Student: A tyrosine on one strand of my target, a DUF1850 domain-containing protein from Neisseria sp. 3986, offers both a ring to lean on and a hydroxyl for hydrogen bonds.

The target sequence is: MLRPLPRIEIRTADTVCLWPRGSIGLKWRHSVEKQDWQEIWRREGRLLRLDAVYVQTFGAGVPADGVPAPAPEGYVGMAAERVQPQIEWVVSRNMRGVLFSDGLEWPVYRHLPDYTAVNIAVSLQPAVRQFFKKECV

The starting minibinder, of 78 residues, is: DFLKRFLKYRKKVKKYFRKELKKLAKKEGKKLSEKKLEEFLDKVGDDLSPSMMQGGSAEEYIKEAKENYKSIKDPVDQ

Tutor: That is the target's Tyr115, which meets the binder's first two helices. Every structure and outcome here comes from computation, not measurement. We compare each variant with the reference, the best design so far.

Student: What happens with Leu3→Lys, Arg10→Asn, Ser51→Gly and Asn68→Val together?

Tutor: The modelled interaction gets much weaker, leaving no reliable pose. In the reference, binder Arg10 hydrogen-bonds to target Tyr115, and binder Ser51 to target Glu39 and Arg82, while the other two only graze the target. Losing those bonds could matter, but four changes share the blame.

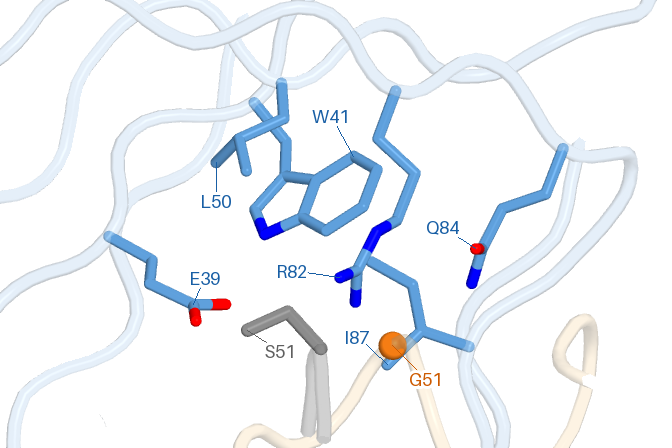
Ser51→Gly near target Glu39 and Arg82, with the old side chain gray, the new orange and target residues blue. Dashes in these pictures mark polar contacts in a single prediction; the text follows the consensus of the predictions, so the two can differ.

Student: And Arg10→Tyr alone, in helix 1?

Tutor: It is predicted to be harmful, and the binder's placement becomes uncertain. A stiff ring probably cannot reproduce the flexible arginine's hydrogen bond to target Tyr115.

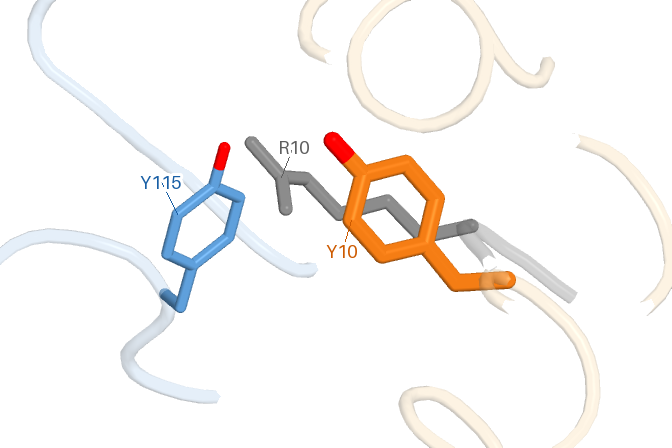
Arg10→Tyr beside target Tyr115.

Student: What about Ser49→Pro, in helix 2?

Tutor: Harmless, by prediction, but no gain. Serine rests against target Trp28, and proline touches both Trp28 and Trp37. Its ring suits aromatic neighbours, yet the reference stays.

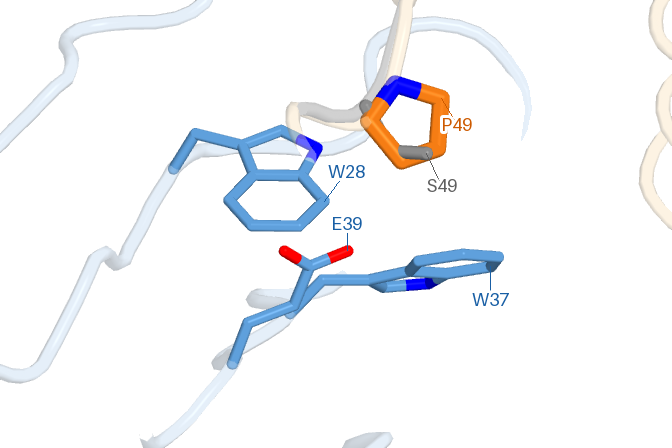
Ser49→Pro with target Trp28, Trp37 and Glu39.

Student: How does Asp46→Ser fare, in the same helix?

Tutor: The modelled interaction weakens, with no dependable pose. The aspartate hydrogen-bonds to target Ser92, Asn94 and Tyr115. Serine, shorter and uncharged, presumably cannot bridge all three.

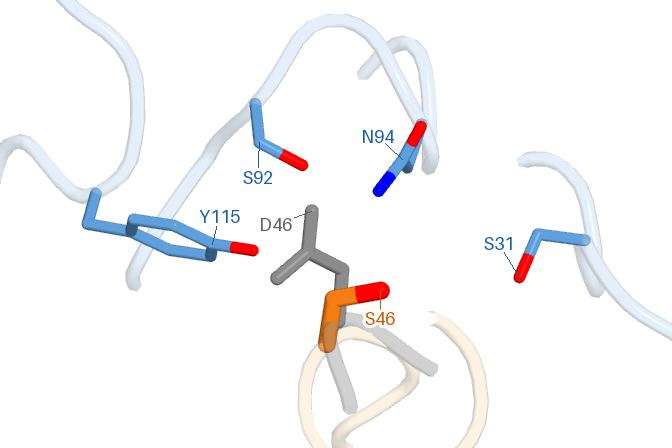
Asp46→Ser among target Ser92, Asn94 and Tyr115.

Student: And Asp42→Val, a turn earlier?

Tutor: It is predicted to be very harmful, and no convincing complex forms. The aspartate only brushes target Asn94, so contacts don't explain this. Valine may suit the helix or its polar surroundings poorly.

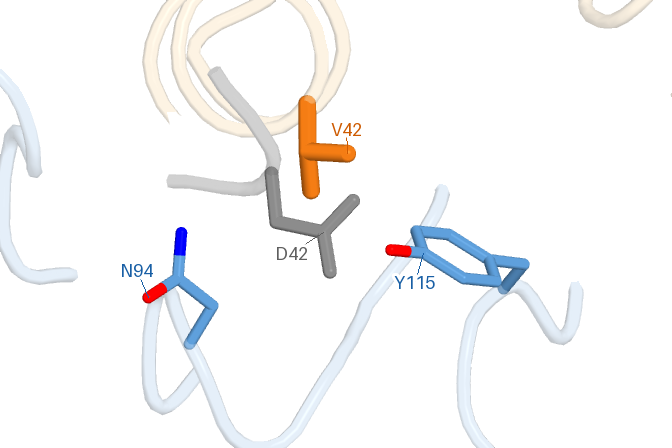
Asp42→Val near target Asn94 and Tyr115.

Student: What of Phe2→Asn, Arg10→Phe, Lys43→Tyr and Asn68→His?

Tutor: Predicted binding falls sharply, and the pose is unresolved. Binder Phe2 lies against target Glu88, Trp89 and Val90 in the reference, and binder Lys43 against target Ser31 and Asn94. Both are replaced, along with the arginine that bonds to Tyr115, so no single cause stands out.

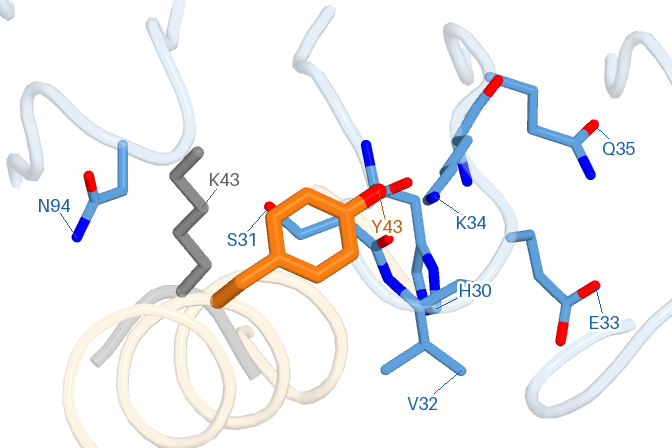
Lys43→Tyr near target Ser31 and Asn94, with the variant laid onto the reference pose.

Student: What does Ala65→Lys do, in helix 3?

Tutor: The modelled interaction gets stronger, making this the reference. Neither residue holds a steady target contact here. However, the backbones of binder Lys43 and Leu48 gain hydrogen bonds to target Ser31 and Trp89, respectively, so the benefit may be indirect.

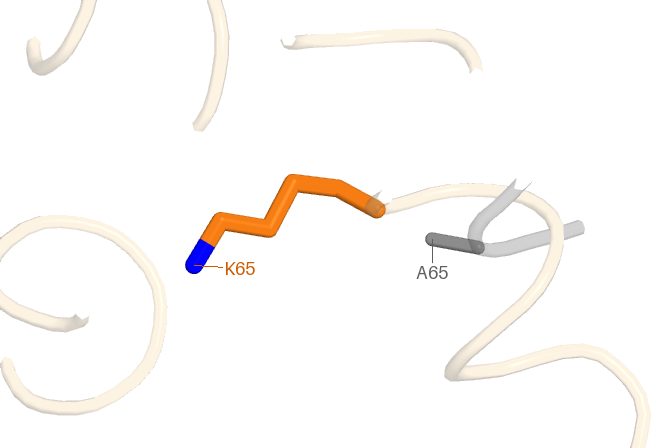
Ala65→Lys, with the earlier binder laid onto the variant's pose and no target residue close enough to draw.

Student: And Leu7→Asp, Arg10→Glu, Lys43→Met and Asn68→Phe?

Tutor: Together they are predicted to be very harmful, with no trustworthy placement. Binder Leu7 and Arg10 both meet target Tyr115 in the reference, and two acids seem poor substitutes beside that ring. The other changes could also contribute.

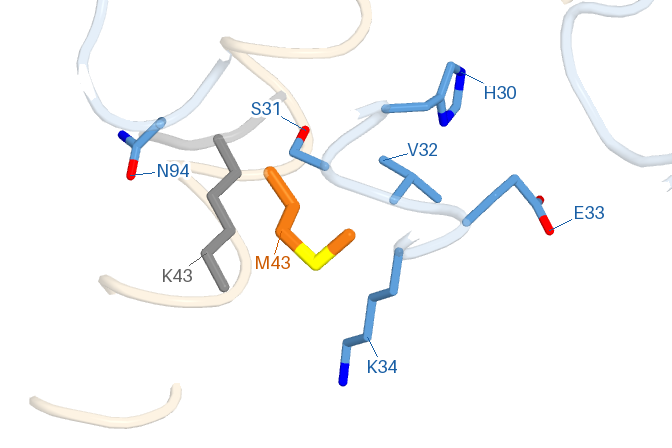
Lys43→Met near target Ser31 and Asn94, with the variant overlaid on the reference pose.

Student: How about Phe6→Leu with Asp46→Ala?

Tutor: The modelled interaction becomes far weaker and the pose unreliable. Binder Phe6 covers target Val90 and Tyr115, and leucine offers less surface. Alanine cannot make the aspartate's hydrogen bonds. Both losses plausibly count.

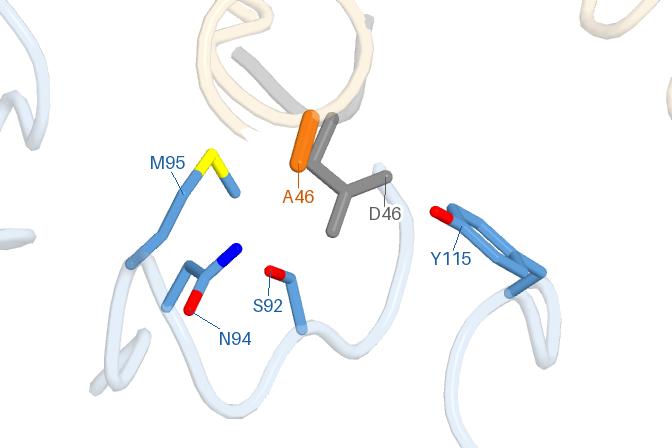
Asp46→Ala among target Ser92, Asn94 and Tyr115.

Student: And Ser71→Lys, in helix 3?

Tutor: It is predicted to be harmless, without helping. Neither side chain steadily touches the target. A salt bridge appears between binder Asp74 and target Lys34, but we keep the reference.

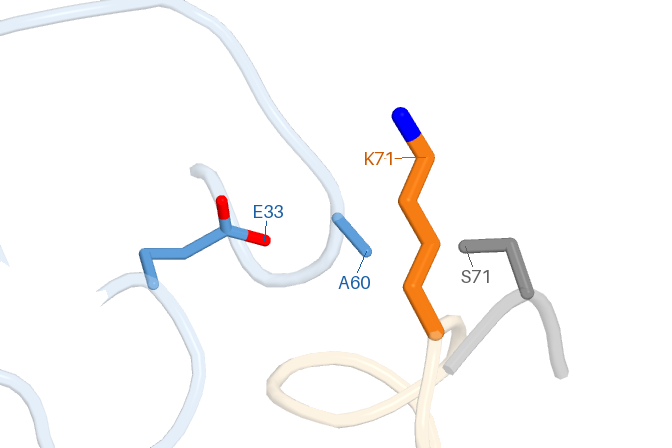
Ser71→Lys with target Glu33 and Ala60.

Student: What follows from Phe6→Glu, Asp47→Glu, Glu67→Gln and Tyr69→Trp?

Tutor: A much weaker modelled interaction, with no settled pose. In the reference, binder Asp47 hydrogen-bonds to target His30, and binder Tyr69 leans on target Val32. Putting a charge where Phe6 covers target Val90 looks costly, though this variant cannot isolate it.

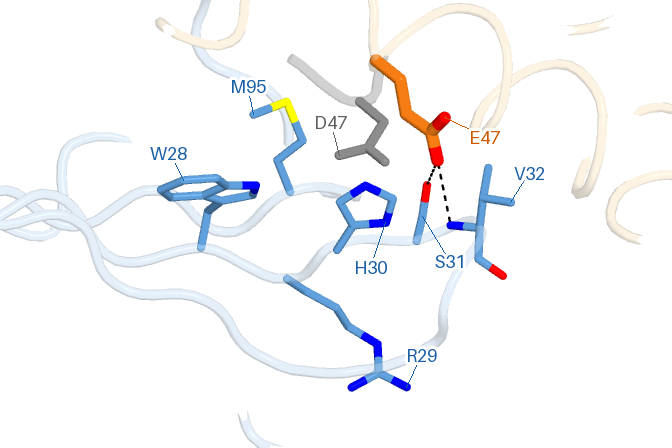
Asp47→Glu beside target His30, Ser31 and Val32.

Student: And Lys23→Glu, Met53→Arg, Gln54→Arg and Ser57→Thr?

Tutor: This set is predicted to be helpful and becomes the reference. At the end of helix 2, Met53 has no steady partner, whereas Arg53 forms a salt bridge with target Glu39 and touches Glu88. Binder position 54 moves from target Gln84 to Arg82, while 23 and 57 make no lasting contact. The pose also shifts, settling binder Leu3 on target Val90 and Ala117. The salt bridge is an appealing explanation, but credit belongs to the group.

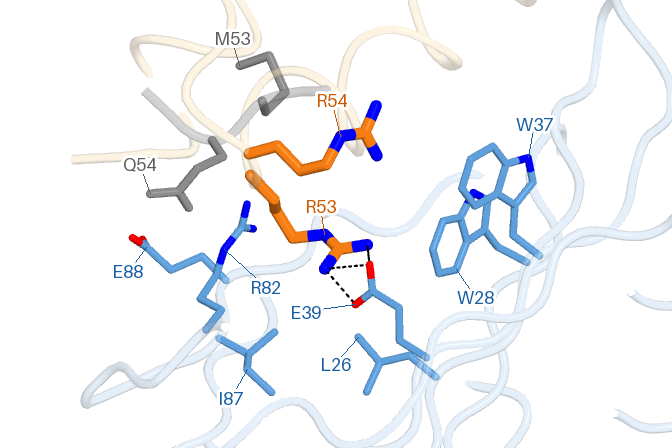
Gln54→Arg and Met53→Arg near target Glu39, Arg82 and Glu88, with the earlier binder laid onto the variant's pose.

Student: What about Ser51→Phe with Ser71→Lys?

Tutor: The modelled interaction strengthens, and both are carried forward. Neither position steadily contacts the target before or after, and binder Arg53 stops touching target Glu88, so contacts don't explain the gain. Lys71 alone is neutral in an earlier reference, which hints at Phe51 without proving it.

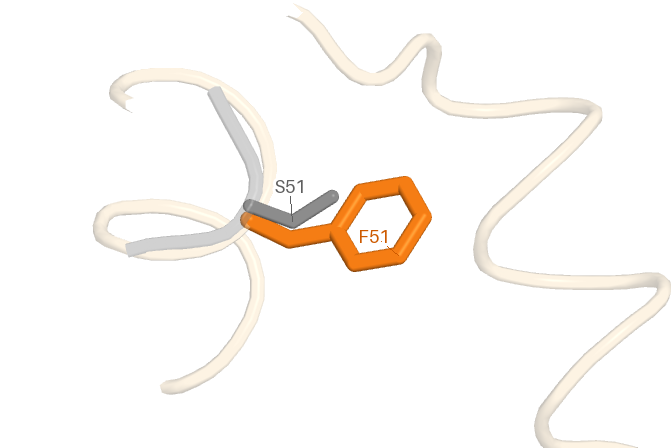
Ser51→Phe, with no target residue near enough to draw.

Student: And Phe2→Arg with Lys43→Asp?

Tutor: The pair is predicted to be very harmful. Binder Arg2 keeps target Glu88 but loses Val90. Binder Asp43 gains a salt bridge to target Lys34 and a hydrogen bond to Asn94, yet loses the backbone bond to Ser31. Binder Phe40 and Val44 also leave target Val32. The new polar contacts apparently cannot repay the lost nonpolar ones.

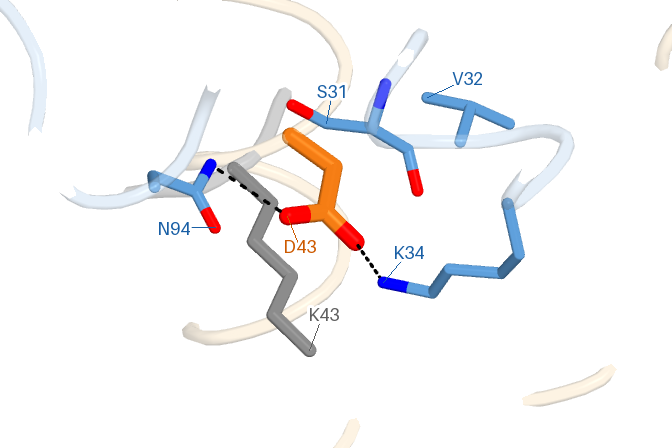
Lys43→Asp with target Ser31, Val32, Lys34 and Asn94.

Student: How do Asp47→Gln and Tyr69→Trp fare?

Tutor: The modelled interaction gets weaker. Binder Gln47 still bonds to the backbone of target Ser31 and Val32, and reaches Glu33, but drops the aspartate's bonds to the His30 and Ser31 side chains. Binder Trp69 loses the tyrosine's hold on target Val32 and Glu33. Either larger residue may fit this loop poorly.

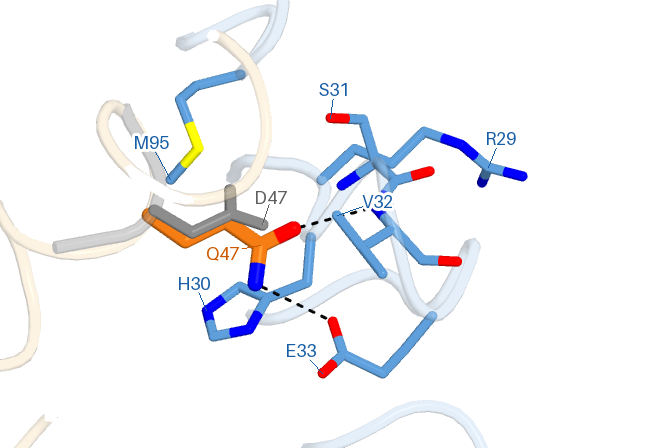
Asp47→Gln beside target His30, Ser31, Val32 and Glu33.

Student: And Arg10→Val?

Tutor: The prediction is that it's harmful. Arginine both lies against target Tyr115 and hydrogen-bonds to it, while valine makes no steady contact. Since tyrosine also does worse here, the position seems to need reach and flexibility along with a hydrogen-bond donor.

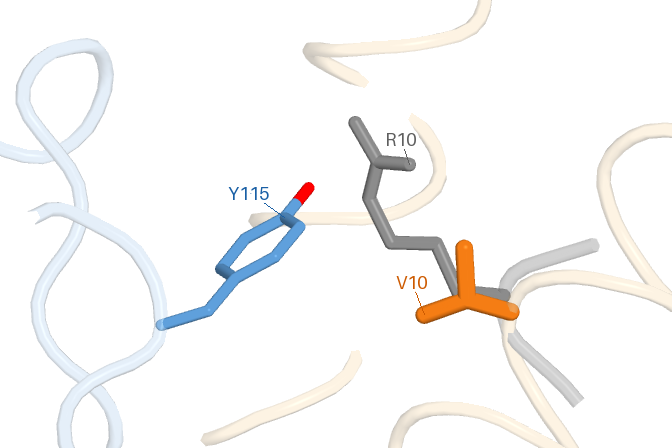
Arg10→Val beside target Tyr115.

Student: What about Arg53→Leu?

Tutor: It weakens the modelled interaction. Leucine touches target Ile87 and removes a positive charge near target Arg82, but gives up the salt bridge to Glu39. Binder Arg54 takes over that bridge, evidently without making up the loss, while binder Leu3 leaves target Val90. This supports arginine at 53, perhaps partly for holding the pose.

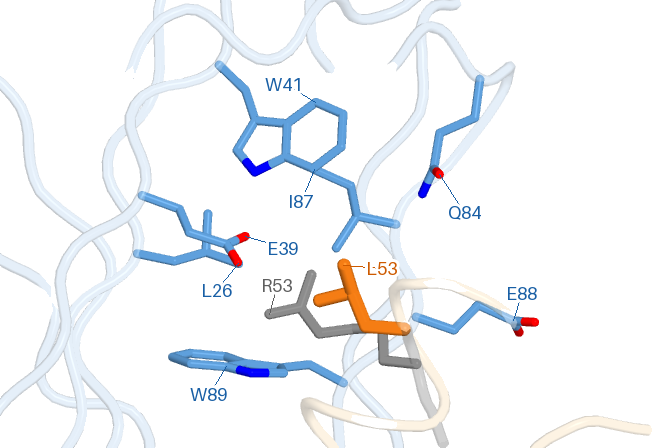
Arg53→Leu among target Glu39, Ile87 and Trp89.

Student: Which design comes out best overall?

Tutor: The one carrying Lys23→Glu, Ser51→Phe, Met53→Arg, Gln54→Arg, Ser57→Thr, Ala65→Lys and Ser71→Lys. Its predicted binding is far better than the start's, with a confidently modelled interface in which binder Lys65 now pairs with target Glu33.

Its sequence is: DFLKRFLKYRKKVKKYFRKELKELAKKEGKKLSEKKLEEFLDKVGDDLSPFMRRGGTAEEYIKEKKENYKKIKDPVDQ

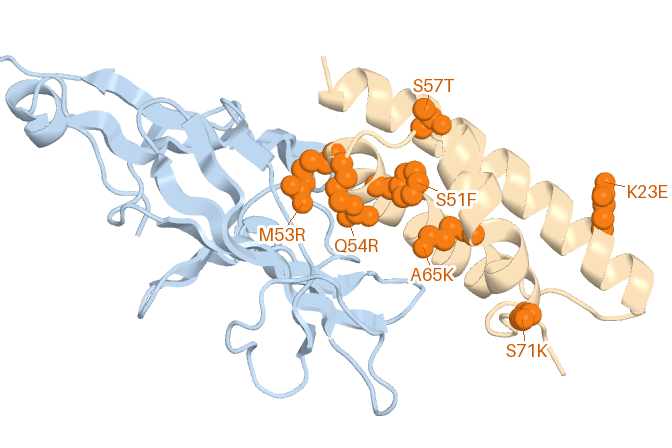
The whole final complex, with the target pale blue, the binder pale orange and side chains that differ from the start as orange spheres.

Student: So what does this target want from a binder?

Tutor: The predictions favor nonpolar cover for target Val90 and Tyr115, supplied by binder Phe2, Leu3, Phe6 and Leu7, with arginine at 10 reaching the tyrosine. They favor aspartate at binder 46 to link target Ser92, Asn94 and Tyr115, and probably at 47 for the His30 to Val32 stretch. Binder Phe40, Val44 and Tyr69 shelter target Val32, and binder Pro50 rests on target Trp28 and Met95. Positive side chains suit binder 53, facing target Glu39, and 65, near target Glu33.

They disfavor shrinking binder Asp46, replacing Arg10 with a ring or a short side chain, and putting valine at 42 or leucine at 53. On the less certain evidence of combined changes, avoid polar residues in helix 1's nonpolar face, and trading the packing around target Val32 for extra salt bridges.